Designing a minibinder against a bacterial HicB-like antitoxin

The target is a bacterial HicB-like antitoxin of toxin-antitoxin system domain-containing protein.

Target sequence: MEEPRIMIKEGRLSILLAQEGMEYCAFCPELDIVTEMDSPEEAINDMIEAIKDYAEEYMGDIELYSKSPNRAHHLPYIKAISLCKTDWELKMLIEIKHGFVHV

Starting binder sequence: PETEAERIKRVLRLQQRLKGLGVLLIFKGDKLSEADKEAPRKEMQELIDEIEKHPDIPRRRLALFVMEWMKANQ

Predicted structure:
């Protein structure tokens, strides 16, 4: 059976969740975004919104962003995000992991 | 024209991206070549420059740390 998806491998995002004192940090290493909130749900939710905001910004000037040396490698993830019509679909691209980042 | 709410959100998002690049360089930089660090450093400085145009918008603790690290590692 053929491996089902290049999109799954190229479009899958990580949210690395860690606690720092009374705050929770979420880190998306594929897009280089950190969020900080008072609860794990809030940190994850703000990360999801930050990812959507970045994807919109990227798609709004794709020529500029895709040719930037530090942003060109984001393009496969941005395209996968842009195909999502619902938050449920976006959450299906995301894997939540624990134990990263104490800064 | 950008509203006040849009400006605040945009600048907070800039801090979130700055923090993400800061994690990369501060905690994994010893495993990166100098050539691999060039583009992240350039973007971090561009983000800092834009954030500094908005002094009324609060800086999160980690964003301040990254900004100070960049000054020390110029």

All structures and outcomes here are computed predictions, and none has been tested by experiment.

Q: What does Leu24→Arg do in the binder's first helix?

A: The variant is predicted to bind better than the start, and the mutation is carried forward. Leucine only grazes target Asp32, whereas arginine forms a salt bridge with it and a hydrogen bond to target Asn70. A long, positive side chain appears to suit this polar patch, even though binder Arg17 loses contact with target Tyr54 and Glu57.

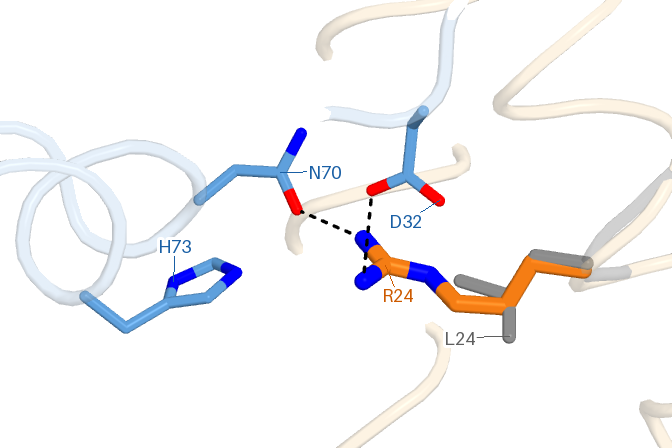
Leu24→Arg near target Asp32, Asn70 and His73, with the old side chain gray, the new one orange and target residues blue. Throughout, dashed lines are the polar contacts of just the one model drawn; the description keeps to bonds found in a majority of the models.

Q: How does Gln16→Tyr + Lys19→Arg, in the same helix, compare with the best design so far?

A: Predicted affinity is far lower, and both mutations are dropped. Binder Gln16 pairs its backbone with target Val34 and hydrogen-bonds to target Asp46, while binder Lys19 forms a salt bridge with target Glu36. The variant cannot be placed reliably. Tyrosine's bulk is a plausible cause, but neither mutation is tested alone.

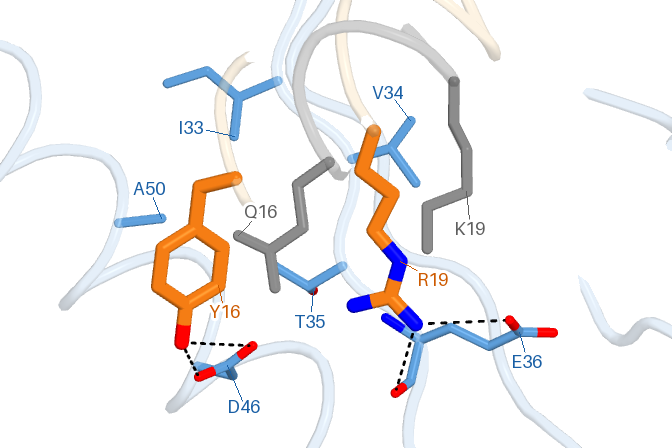
Gln16→Tyr + Lys19→Arg, with target Val34, Thr35, Glu36 and Asp46.

Q: What about Gly20→Tyr, also in the first helix?

A: It is predicted to bind far worse, so glycine stays. Binder Gly20 lies just within reach of target Phe27, Asp32, Ile33 and Val34. No dependable arrangement emerges with tyrosine, probably because the helix passes too close to the target to admit a ring.

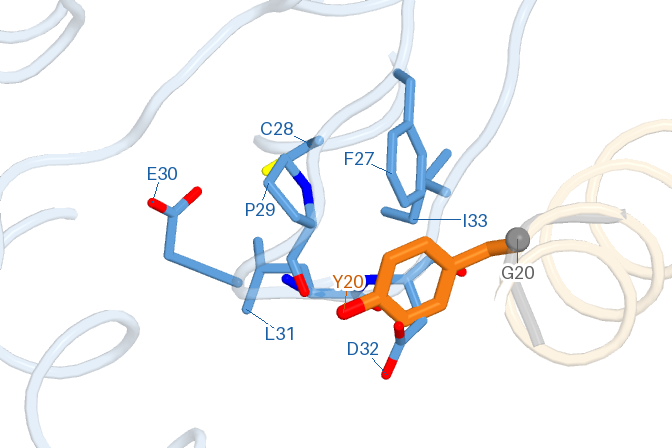
Gly20→Tyr laid onto the earlier pose, near target Phe27, Asp32 and Ile33.

Q: What follows from Leu12→Lys + Leu62→Asn, in the first and third helices?

A: Predicted affinity is higher, and both are kept. Binder Leu12 has no lasting contact, but lysine reaches target Asp46 in a salt bridge. Binder Asn62 still rests against target Glu36, as leucine does, and adds hydrogen bonds to it and to target Glu20. Both give acidic groups a polar partner, though this variant cannot divide the credit.

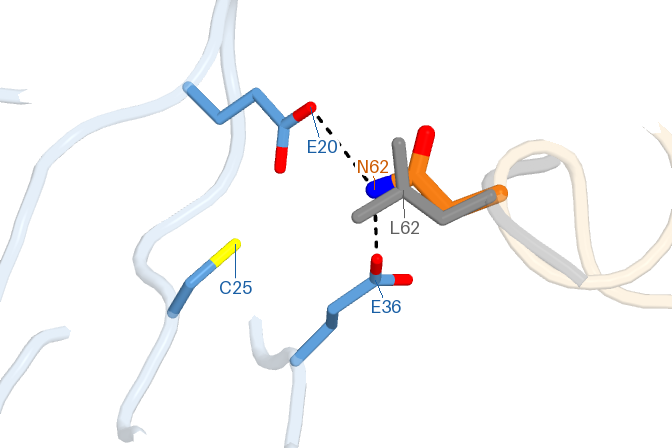
Leu62→Asn, with target Glu20, Cys25 and Glu36.

Q: How does Leu21→Arg fare in the first helix?

A: The variant is predicted to bind far worse and is set aside. Binder Leu21 lies against target Asp32, so arginine might seem a natural partner, yet the resulting complex is too uncertain to interpret. A nearby opposite charge is apparently not enough.

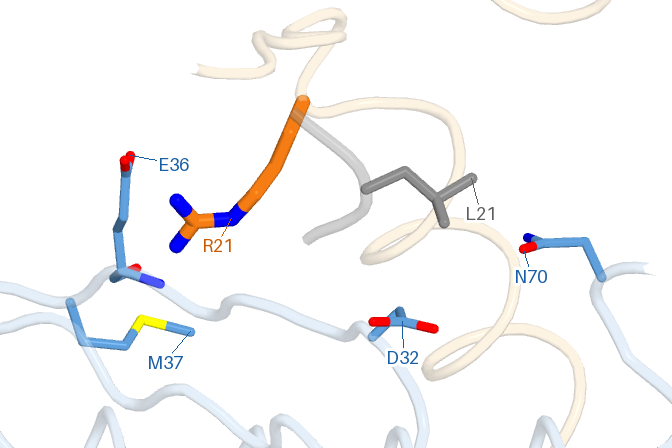
Leu21→Arg laid onto the earlier pose, with target Asp32 and Asn70.

Q: What do the loop mutations His54→Asn + Arg60→Thr do?

A: Predicted affinity is about the same, so the best design so far stands. Neither residue at binder position 54 holds a target contact. Binder Arg60 has a salt bridge to target Glu36 and a hydrogen bond to its backbone, while threonine here only brushes it. Those bonds seem dispensable.

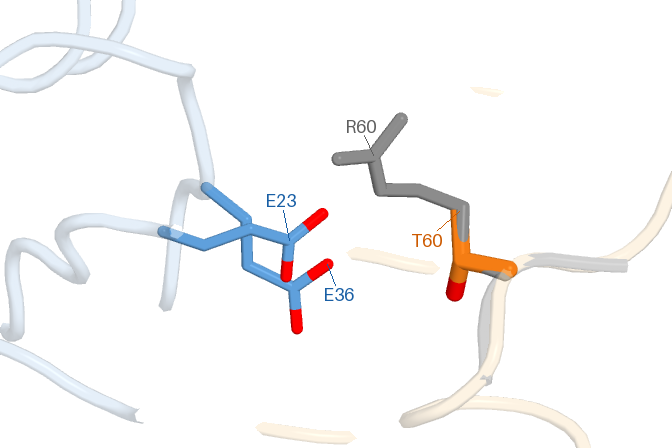
Arg60→Thr, with target Glu23 and Glu36.

Q: What happens with Arg24→Asp in the first helix?

A: Predicted affinity falls sharply, and arginine stays. The salt bridge to target Asp32 and the hydrogen bond to target Asn70 vanish, and a negative charge now sits beside that aspartate. The order at this position, arginine above leucine above aspartate, suggests that charge is decisive.

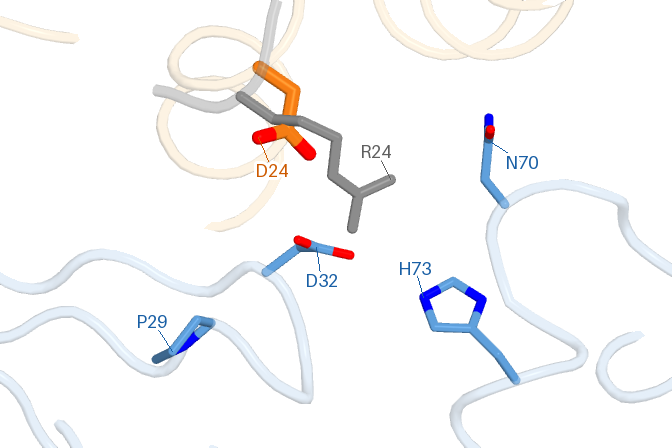
Arg24→Asp, with target Pro29, Asp32, Asn70 and His73.

Q: And the loop mutation Arg60→Thr by itself?

A: This variant is predicted to bind far better and becomes the best design so far. Threonine sits against target Glu36 and hydrogen-bonds to it, replacing arginine's salt bridge. Binder Arg17 also no longer lies near the like charge of target Arg71. These contacts do not readily explain the size of the gain, or its absence when His54→Asn is included.

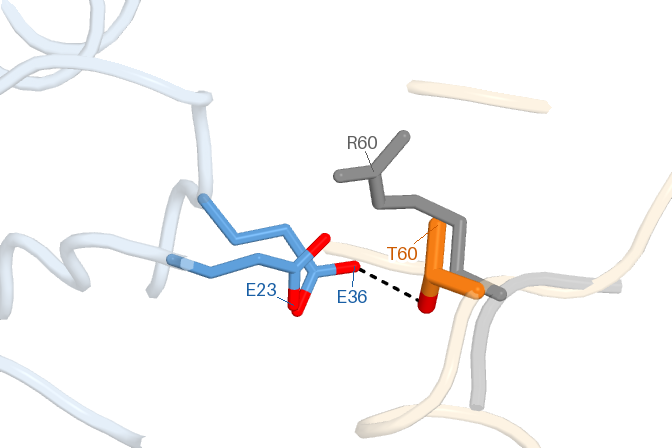
Arg60→Thr beside target Glu23 and Glu36.

Q: What is the effect of Lys19→Ala in the first helix?

A: Predicted affinity rises, and alanine is carried forward. By this stage binder Lys19 touches target Val34 and Val103 and has no salt bridge. Alanine keeps the Val34 contact, and binder Arg13 gains packing against target Asp53. A small nonpolar group may suit the valine better than an unpaired charge does.

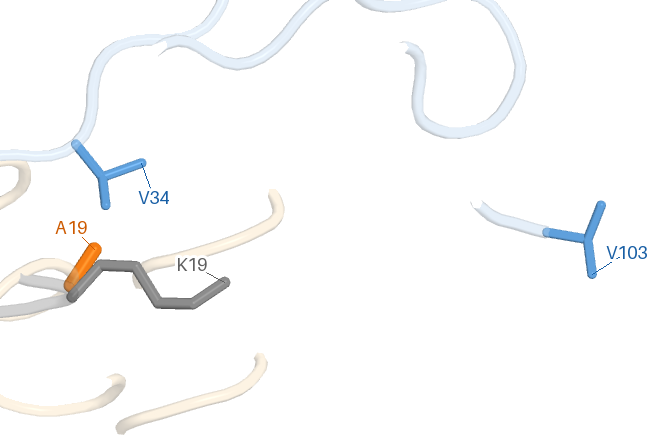
Lys19→Ala, with target Val34 and Val103.

Q: How does Asp36→Gln, in the second helix, compare?

A: Predicted binding is essentially unchanged, and the mutation is not kept. Neither side chain makes steady contact with the target, which probably explains why removing the charge matters so little.

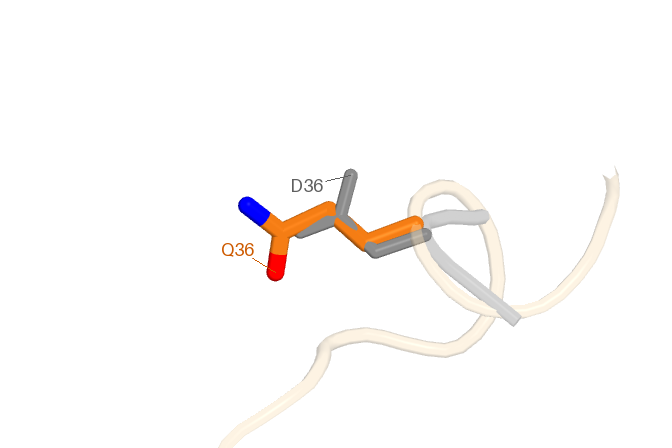
Asp36→Gln, with no target residue close enough to draw.

Q: What does Thr60→Arg do in the loop of the best design so far?

A: It is predicted to bind about as well, and threonine stays. Arginine recovers its salt bridge and hydrogen bond with target Glu36, while binder Arg61 and Asn62 lose backbone hydrogen bonds to that residue. The changes may offset each other, and threonine's earlier advantage seems to depend on the surrounding sequence.

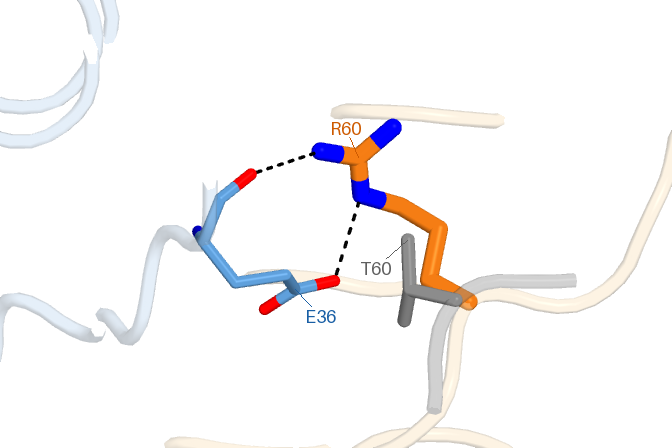
Thr60→Arg beside target Glu36.

Q: What comes of Arg13→Pro in the first helix?

A: Predicted affinity is far lower, so arginine remains. Binder Arg13 lies across target Ala50 and forms salt bridges with target Asp46 and Asp53. Proline keeps none of this, and binder Lys9 also loses its bridge to target Asp53. Having no backbone amide hydrogen, proline may disturb the helix as well.

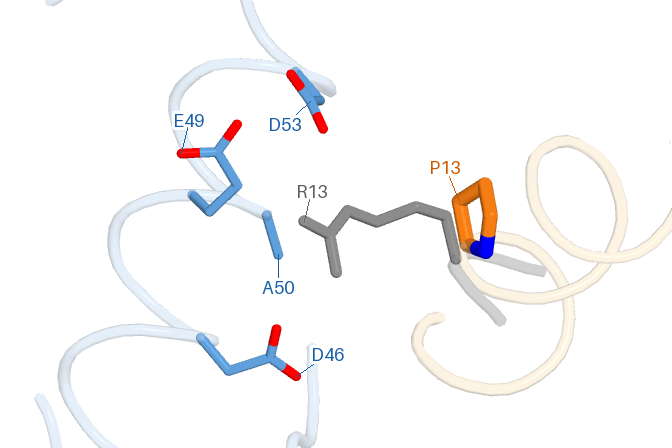
Arg13→Pro, with target Asp46, Glu49, Ala50 and Asp53.

Q: How about Arg13→Ala + Ala19→Asp, along the same helix?

A: The pair is predicted to bind far worse and is dropped. No trustworthy placement is found. Alanine cannot supply arginine's salt bridges to target Asp46 and Asp53, and aspartate would put a charge against nonpolar target Val34. Either or both could be responsible.

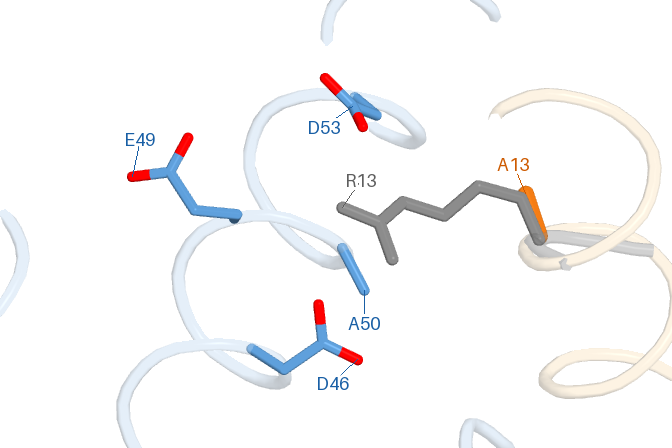
Arg13→Ala laid onto the earlier pose, near target Asp46, Ala50 and Asp53.

Q: What do Glu43→Trp + Thr60→Tyr do, in the second helix and the loop?

A: Predicted affinity drops a long way, and neither is kept. Binder Glu43 hydrogen-bonds to target Asn70 and pairs with target Arg71, while binder Thr60 rests on target Glu36. Neither aromatic replacement holds a target contact. Losing the charge pair may matter, but its effect cannot be separated from the loop change.

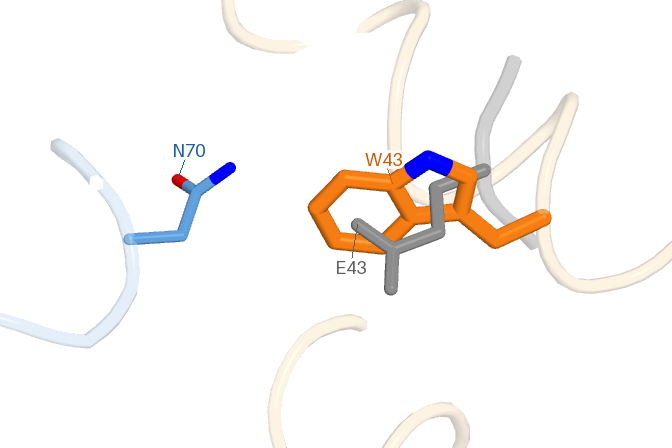
Glu43→Trp near target Asn70, with the old binder laid onto the new pose.

Q: What happens with Asn62→Leu in the third helix?

A: The variant is predicted to bind worse, so asparagine stays. Leucine retains packing and a backbone hydrogen bond with target Glu36, but loses the side-chain hydrogen bond and the contact with target Val34. Since binder Lys12 is unchanged, asparagine appears to contribute in its own right, probably through its amide.

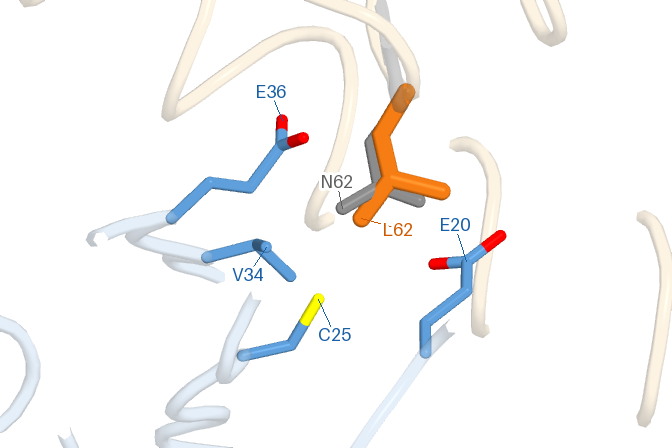
Asn62→Leu, with target Glu20, Cys25, Val34 and Glu36.

Q: How does Lys9→Tyr + Gln16→Phe fare in the first helix?

A: It is predicted to bind far worse and is discarded. Tyrosine trades the salt bridge with target Asp53 for a hydrogen bond and packing. Phenylalanine keeps the backbone pairing with target Val34 and reaches target Ala50, but gives up the hydrogen bond to target Asp46. Binder Arg13 loses target Asp46, Ala50 and Asp53 and pairs with target Glu57 instead, suggesting that one or both rings displace it.

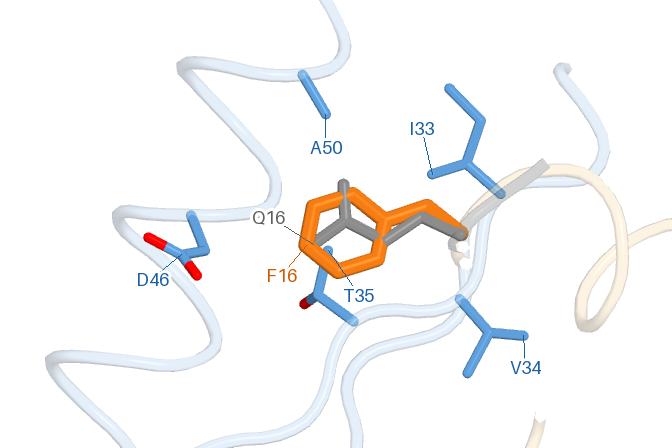
Gln16→Phe, with target Val34, Thr35, Asp46 and Ala50.

Q: What is the result of Lys12→Leu + Arg13→Lys, neighbours in the first helix?

A: Predicted affinity is much lower, and neither is adopted. The variant's position on the target is uncertain. Leucine cannot form the salt bridge to target Asp46, and lysine lacks the broad charged group that may let arginine span target Asp46 and Asp53. The share of each mutation is unknown.

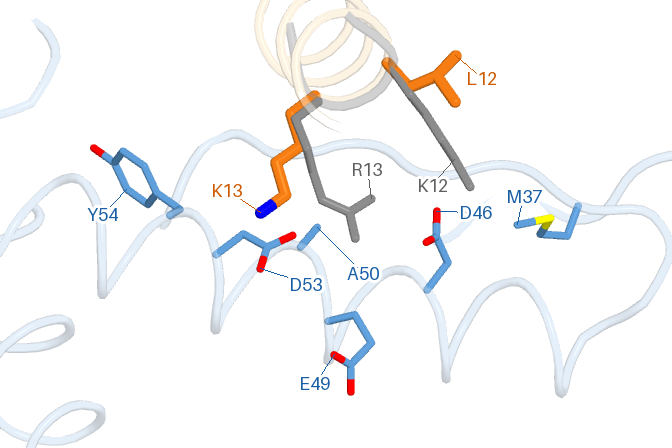
Lys12→Leu + Arg13→Lys laid onto the earlier pose, near target Asp46, Ala50 and Asp53.

Q: What does Thr60→His do in the loop?

A: Predicted affinity holds about level, and threonine is retained. Histidine lies against target Glu36 much as threonine does, consistent with a position that accepts several polar side chains.

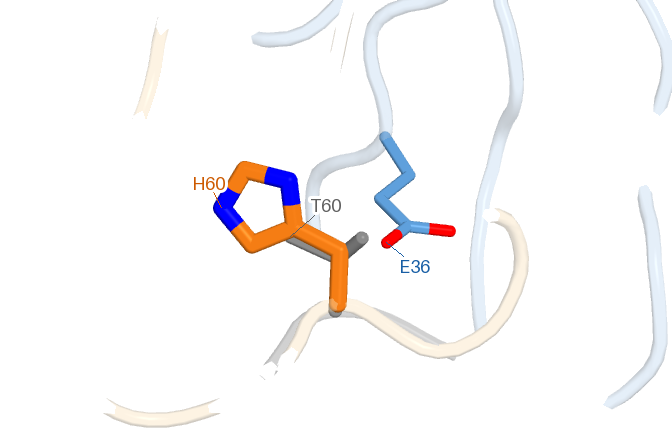
Thr60→His beside target Glu36.

The best design overall carries Leu12→Lys + Lys19→Ala + Leu24→Arg + Arg60→Thr + Leu62→Asn. It is predicted to bind far better than the start, and its interface is modelled with confidence.

Final binder sequence: PETEAERIKRVKRLQQRLAGLGVRLIFKGDKLSEADKEAPRKEMQELIDEIEKHPDIPRTRNALFVMEWMKANQ

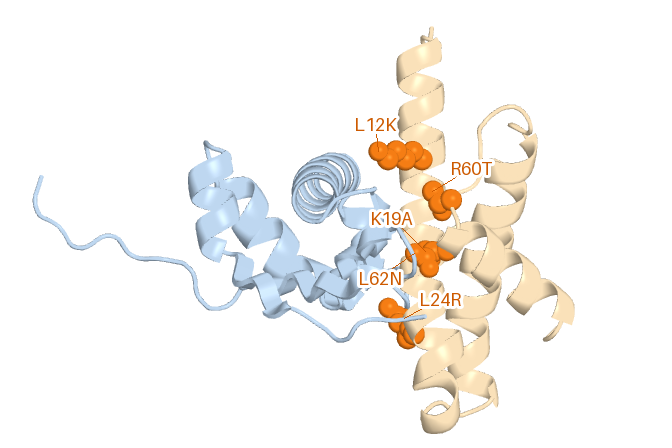
The whole final complex, with the target pale blue, the binder pale orange and side chains that differ from the start as orange spheres.

The predictions favor a first helix that meets the target's acids with well-placed positive charges: binder Arg13 at target Asp46 and Asp53, and binder Arg24 at target Asp32. Binder Lys9 and Lys12 add salt bridges, though neither is tested alone. Along the target strand from Asp32 to Thr35, they favor keeping the binder's polar Gln16, small Ala19 and Gly20, and nonpolar Leu21.

Elsewhere, they favor a hydrogen-bonding asparagine at binder position 62 beside target Glu36 and, less certainly, an acid at binder position 43 facing target Arg71. Binder position 60 accepts threonine, arginine or histidine in the final setting. The binder changes they disfavor are proline at 13, a bulky ring at 20, arginine at 21 and a negative charge at 24. Aromatic residues at 16 also look risky, although they appear only alongside other mutations.